# Reshaping a minibinder against an AraC/XylS-type protein

The surface this binder covers is a largely hydrophobic patch formed by helices of its target, an HTH AraC/XylS-type domain-containing protein from Streptomycetaceae. Phenylalanine and leucine side chains alternate with flatter stretches of glycine and alanine, with a few polar residues among them.

Target sequence: MLVLSQSRSHSTESVSAGRAPDGCGTVQIVRSHDEELRDTTRCRRFGEISVRLVAGGPAELVRPARLIDPGCPGVLRVIRPLAGEALLWQDGRHATVRSPELICLDSSRPFKLVMPQPFRLVEAVVTHRSMGLTTADAARLTARPWCGEQGIAAFMSTLLGGFQRHGDEIETAFDLFGGSIVGLAAALFAERMRSAVAEPDAARQSLMLHIQAYVRERLADPELTPSLVAKRYNVSLRYLQKMFREHGTSPARWIRDERLARCRCELSDPRLEHLPVALIGERAGLYGASHFSRLFRDRYGVTPREFRREKVTG

Starting minibinder, 63 residues: SSDIFERQLKELEFLIKFAVENGVKFNGKPITEEDLEEFIKLYRKAGSKSNILSAFLKYLEKL

Folding the sequences together gives this model.
Amino acid sequence: MLVLSQSRSHSTESVSAGRAPDGCGTVQIVRSHDEELRDTTRCRRFGEISVRLVAGGPAELVRPARLIDPGCPGVLRVIRPLAGEALLWQDGRHATVRSPELICLDSSRPFKLVMPQPFRLVEAVVTHRSMGLTTADAARLTARPWCGEQGIAAFMSTLLGGFQRHGDEIETAFDLFGGSIVGLAAALFAERMRSAVAEPDAARQSLMLHIQAYVRERLADPELTPSLVAKRYNVSLRYLQKMFREHGTSPARWIRDERLARCRCELSDPRLEHLPVALIGERAGLYGASHFSRLFRDRYGVTPREFRREKVTG
Amino acid sequence: SSDIFERQLKELEFLIKFAVENGVKFNGKPITEEDLEEFIKLYRKAGSKSNILSAFLKYLEKL
């Protein structure tokens, strides 16, 4: 069930926030002005898991980091569309899913979920804890479809589809249905975890971590560019760009976002309250007050000066 | 323990009955209740301690 609330935004887009029933916070709903979201939900809890049936008109659901509750438990949603399609972006990947395919979404981390047409879907909601997964494990599962007609995924897809048809009858076998969903989800995730270990290059993962650490230590350096990073690590610029593209970004965009994140942190630091906004930008390698203000607003929706003023209430 | 095994067995039986009723195939082969019965005999005889669902899925792969 989505709970909608209206919030003011700049520009032409309609933005509202709704409390999501996943226990992880709110979700920002962005859609064209031509459609109203109509949400019909059946939800059944089976011990520590739940299964939901959701339907509506076209919508785009966005959860940036700021809309995630600080105490959010790790929550995964295994989604099967019944009608229409869904497009998921999370953890640097994106994919489209249609019946009888399955896809996993982690509600405890930023995501975008788009239903471009009227839709119906069913989803099983489980915790990282109930599946024995760390946050890093869960990040390997997200936005990677399962076929839904082969192997373990066929069982899971069929069982979820049955929830639509047999919802009331399933209540009489509540413990067995819930236990089956938990067992299948665990098996599905375990299968993918073995495959994911074989598929990701351990050397490439190590390289990504080293690059991120190097950049974070040198954000203030105006000479820090994607070309410099590629040279430092003996890779082509094209390879570096491909590596970041697989994570949904580019080296240049990632560096800029890291600089803005540093600025956001320093604007919240009471010990730096006396520093002009422009100097906060320069400390992170973003020169030019107007330029810094525009980038910060594009990323966070407010100017650096507005952000710091609002923080003063804490 | 035997309580955990009996619960897991009931869950597997529910799943397979549901799968048969809905025409689920595993790697192109129909699933039958006889497949489950044969598996259970082999699983008990082997004295296996592995997860029963995982073991059944491996059994299906070999058919």

The binder meets this patch with helix 1, the loop that follows, and helix 3. Each mutant is made from the best design so far, the incumbent, and compared with it. All structures and binding effects here are model predictions and should not be taken as experimental findings.

## F14M+F18W

Both substitutions are in helix 1. Binder F14 rests on target A173, L176 and F177, while F18 lies across target T158, L159, G162 and H166.

The predicted consequence is weakened binding. The model cannot place the mutant reliably. Methionine gives up a flat ring and tryptophan demands extra room, so either could spoil the fit.

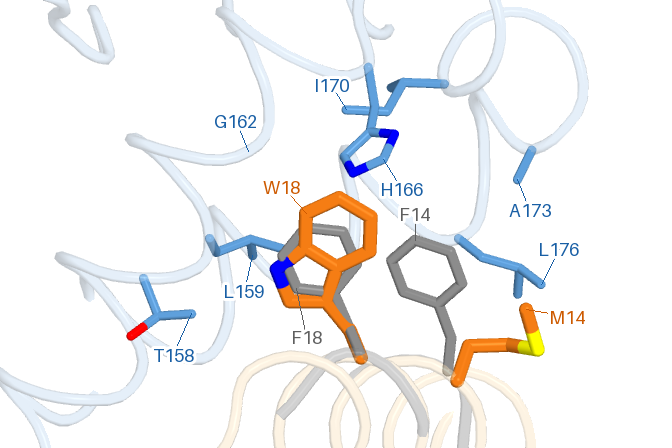
F18W and F14M laid onto the earlier pose near target L159, H166 and L176, with old side chains gray, new ones orange and target residues blue. Each close-up shows one of several predicted models, with close polar atoms joined by dashes; the text goes by what most predictions agree on, which may be fewer bonds.

## E11K+F18T

Binder E11, in helix 1, touches target L176 and G179, and its backbone hydrogen-bonds to target S180. F18 covers the patch around target G162.

Under E11K+F18T, the interface is expected to become much weaker. No trustworthy pose emerges. Threonine is probably too small to replace the ring, though the charge reversal at position 11 may contribute.

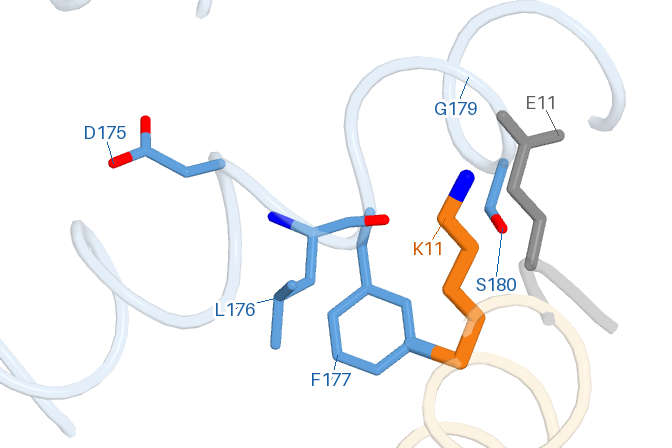
E11K beside target L176, G179 and S180.

## S54F

Binder S54, in helix 3, has no stable contact with the target.

For predicted binding, S54F is roughly neutral, and the incumbent stays. The new ring reaches target A186 and A187, but these small side chains may bury too little of it to matter.

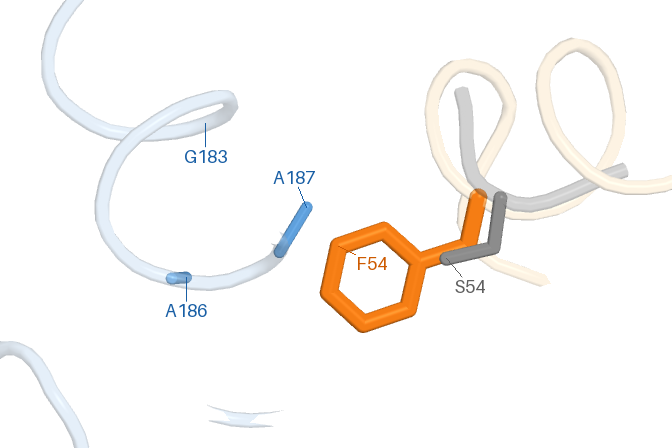
S54F near target G183, A186 and A187.

## F18L+L57R+L60K

Alongside F18, which spans target T158, L159, G162 and H166, two helix 3 leucines change. Binder L57 touches target I152 and F155, and L60 also meets F155.

When this mutant is modeled, the complex is strongly destabilized. Its placement becomes uncertain. Burying two positive charges against a hydrophobic patch is probably costly, and losing the F18 ring may add to the damage.

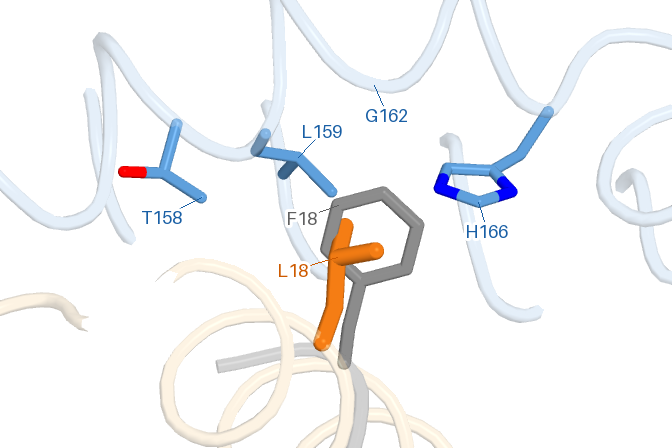
F18L facing target T158, L159, G162 and H166.

## F26L+L53M

Binder F26 reaches from the loop to target G151 and F155. L53, in helix 3, sits against target G183 and L184.

The modeled interface is likely worse than the incumbent's. M53 keeps the same partners, but L26 retains only G151. The lost aromatic contact with F155 is a plausible cause, although neither substitution is tested alone.

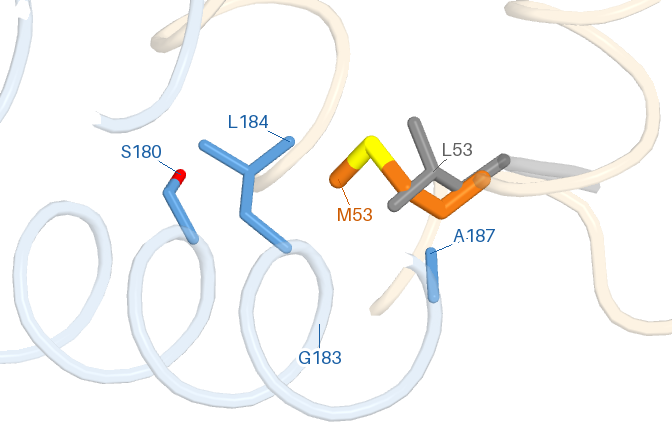
L53M near target S180, G183, L184 and A187.

## E11D+N22P

Binder E11 contacts target L176, G179 and S180. N22, at the end of helix 1, touches target T158 and hydrogen-bonds to R165.

Per the model, E11D+N22P probably impairs recognition severely. No dependable pose remains. Proline cannot reproduce asparagine's hydrogen bond and may distort the end of the helix, while aspartate's shorter reach could also matter.

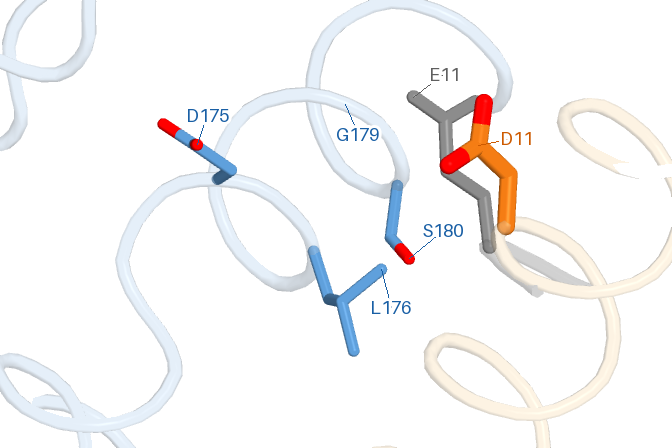
E11D laid onto the earlier pose beside target L176, G179 and S180.

## I4Q+F26Y+L57F

Binder I4, in helix 1, makes no lasting target contact. F26 lies against target G151 and F155, and L57 against I152 and F155.

The predicted consequence is strengthened binding, and this mutant becomes the incumbent. Q4 stays out of contact, Y26 keeps both partners, and F57 adds target L184. A ring bridging more of the hydrophobic surface could explain the gain, but the three substitutions share the credit.

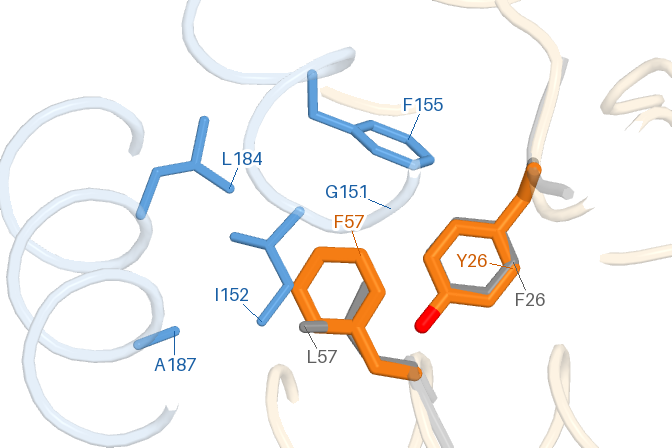
L57F and F26Y around target G151, I152, F155 and L184.

## E11H

Binder E11 still leans on target L176 and G179, with its backbone bonded to S180.

Under E11H, the interface is predicted to become weaker. Histidine preserves all of those contacts, and binder V24 even picks up target A154. The contacts do not explain the decline.

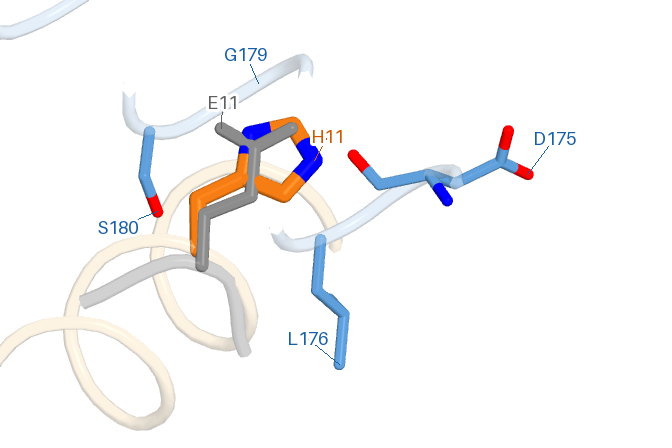
E11H next to target D175, L176, G179 and S180.

## L53F

Binder L53 covers target G183 and L184 from helix 3.

For binding to the target, L53F is predicted to be beneficial, and it joins the incumbent. The ring keeps both partners and extends to target S180. Elsewhere, binder V24 meets target A154, and binder N51 hydrogen-bonds to the G183 backbone. Glycine leaves the target's helix exposed, which probably suits a broad, flat side chain.

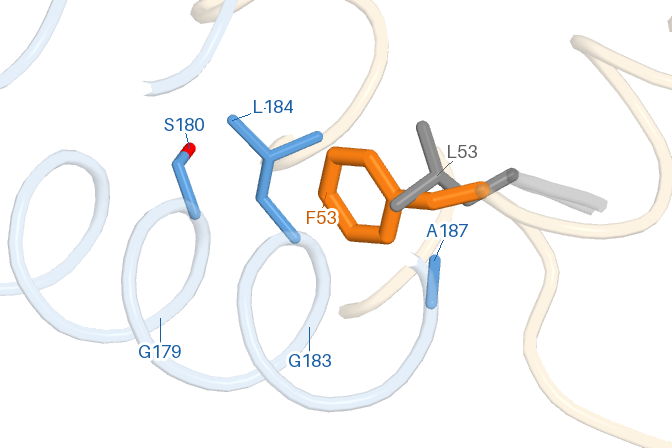
L53F against target S180, G183 and L184.

## R7V+L15I+I31W

In helix 1, binder R7 hydrogen-bonds to the backbone of target D175, and L15 touches target F155, L159 and L184. Loop residue I31 also meets F155.

In the model, the complex is greatly destabilized. The binder shifts, V7 loses the hydrogen bond, I15 leaves F155, and W31 maintains contact with it. The bulky tryptophan or the branched isoleucine may force the rearrangement, but their effects cannot be separated.

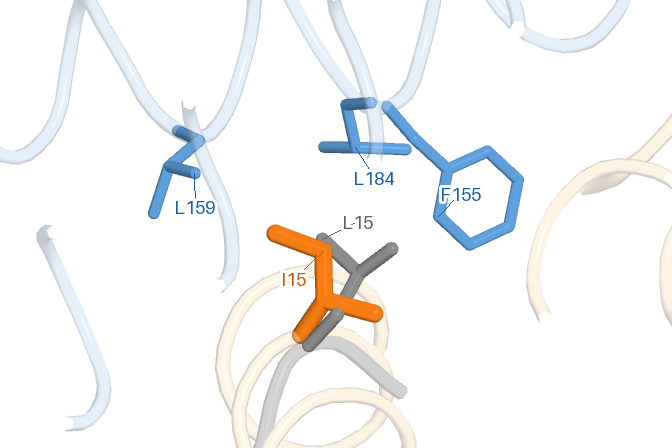
L15I near target F155, L159 and L184, with the old binder laid onto the new pose.

## E11P+L15A

Binder E11 contacts target L176, G179 and S180. One helical turn along, L15 sits among target F155, L159 and L184.

The modeled interface is likely better than the incumbent's, so both substitutions carry forward. P11 keeps the glutamate's contacts, including the backbone hydrogen bond, while A15 only grazes target S180 and L184. Binder F14 gains target L159, although the hydrogen bonds from binder R7 and N51 disappear. Compact side chains may let helix 1 settle more comfortably, making those bonds dispensable.

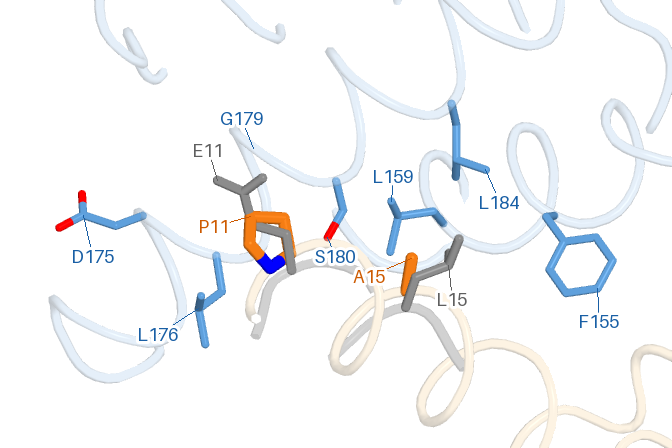
E11P and L15A near target L159, L176, S180 and L184.

## F14Y+A15E+F53L

Binder F14 now rests on target L159, L176 and F177. A15 brushes target S180 and L184, and F53 covers S180, G183 and L184.

Per the model, this combination probably does heavy damage to recognition. The binder has no convincing placement. The mutant reverses the favorable L53F and puts a hydroxyl and a charge into hydrophobic surroundings, where they probably lack partners.

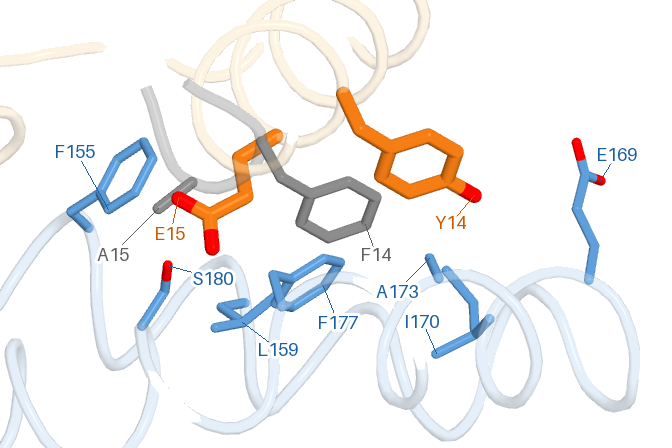
F14Y and A15E near target F155, L159, F177 and S180.

## K10R+S54F

Binder K10, in helix 1, lies against target L176. S54 only skims target A187 and A190.

The predicted consequence is preserved binding, leaving the incumbent in place. R10 makes marginal contact with L176, while F54 reaches target A187, A190 and R194. Target L159 trades binder F14 for A15. Once again, a ring at position 54 adds contacts without evident benefit, perhaps because it sits at the rim.

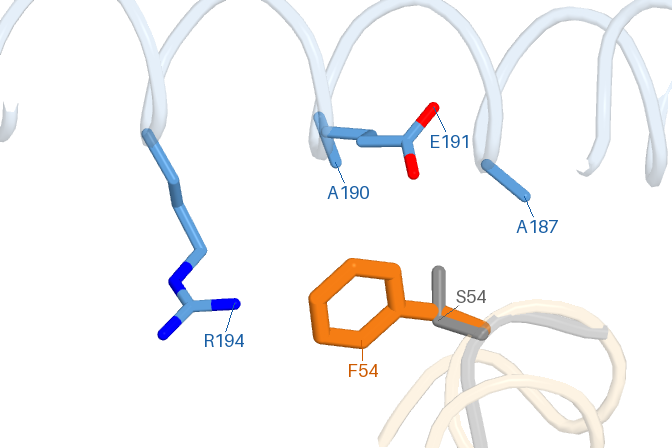
S54F beside target A187, A190, E191 and R194.

## K10M+A19F+N51S

In helix 1, binder K10 touches target L176 and A19 touches target F155. Loop residue N51 lightly brushes target G183, A186 and A187.

Under these substitutions, the interface is expected to become far weaker. M10 keeps L176, S51 loses contact, and F19 spreads across target F155, T158, L159 and L184. Meanwhile, binder F14, I16 and V24 lose target L159, F155 and A154, respectively. The new ring may act as a wedge that displaces its neighbors.

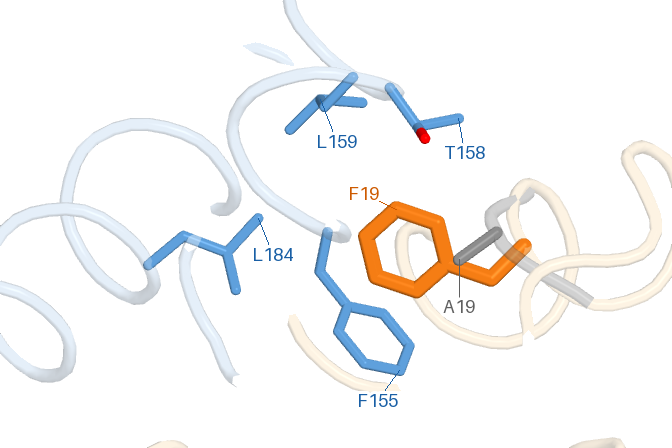
A19F among target F155, T158, L159 and L184.

## N27T

Binder N27 sits in the loop with no persistent target contact.

For predicted binding, N27T is detrimental. Threonine makes no stable contact either, so the contacts offer no explanation. One possibility is that asparagine favors a turn that positions neighboring Y26.

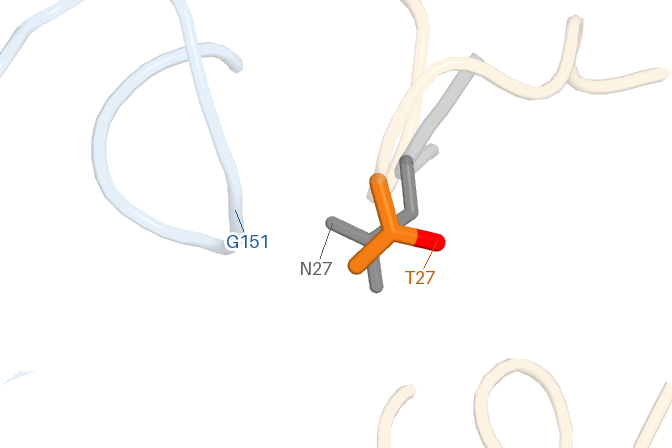
N27T with target G151.

## P11Y+N22W+K58E

Binder P11 contacts target L176, G179 and S180, and N22 touches target T158 and hydrogen-bonds to R165. K58, in helix 3, has no regular target partner.

When this mutant is modeled, the complex is essentially unaffected, and the incumbent stands. Y11 keeps proline's contacts, W22 lies against T158 and R165 without the hydrogen bond, and E58 forms a salt bridge with target R194. Binder F14 loses target L159. Gains and losses may simply cancel.

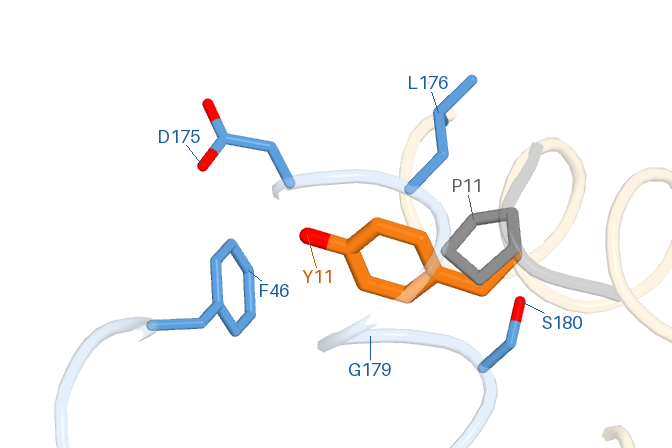
P11Y near target L176, G179 and S180.

## The resulting design

The best design overall carries I4Q+E11P+L15A+F26Y+L53F+L57F. It is predicted to bind far better than the start, with a confidently modeled interface.

Final sequence: SSDQFERQLKPLEFAIKFAVENGVKYNGKPITEEDLEEFIKLYRKAGSKSNIFSAFFKYLEKL

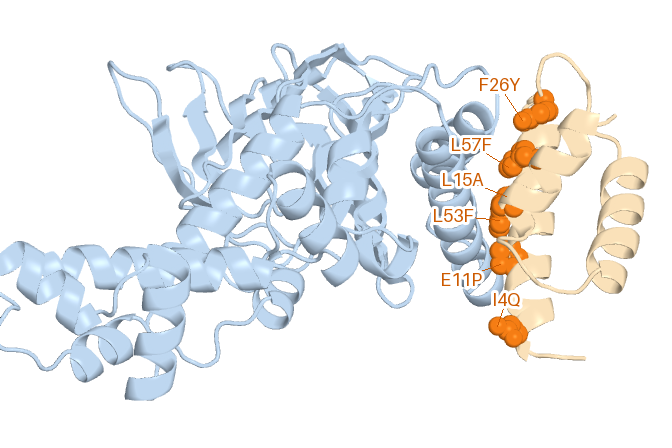
The whole final complex, with the target pale blue, the binder pale orange and side chains that differ from the start as orange spheres.

## What this target wants

The predictions favor aromatic rings over the hydrophobic patch. Binder F14 and F18 cover target L159, L176, F177 and the stretch around G162. Every mutant replacing either loses ground, though always with other substitutions present. From helix 3, F53 lies over target G183 and L184, the one gain isolated by a single substitution, and F57 bridges target I152, F155 and L184. Binder I16, A19, V24, Y26 and I31 complete the enclosure of target F155.

Between the rings, the model favors alanine at binder positions 15 and 19. Position 11 keeps its backbone hydrogen bond to target S180 with several side chains, and proline does well there alongside A15. In the loop, a ring at 26 and asparagine at 27 appear preferable.

The predictions argue against charges at binder positions 15, 57 and 60, bulk at 19 or 31, and proline at 22, although each warning comes from a combined mutant. Extra contacts at the rim, from positions 54 or 58, bring no clear predicted gain.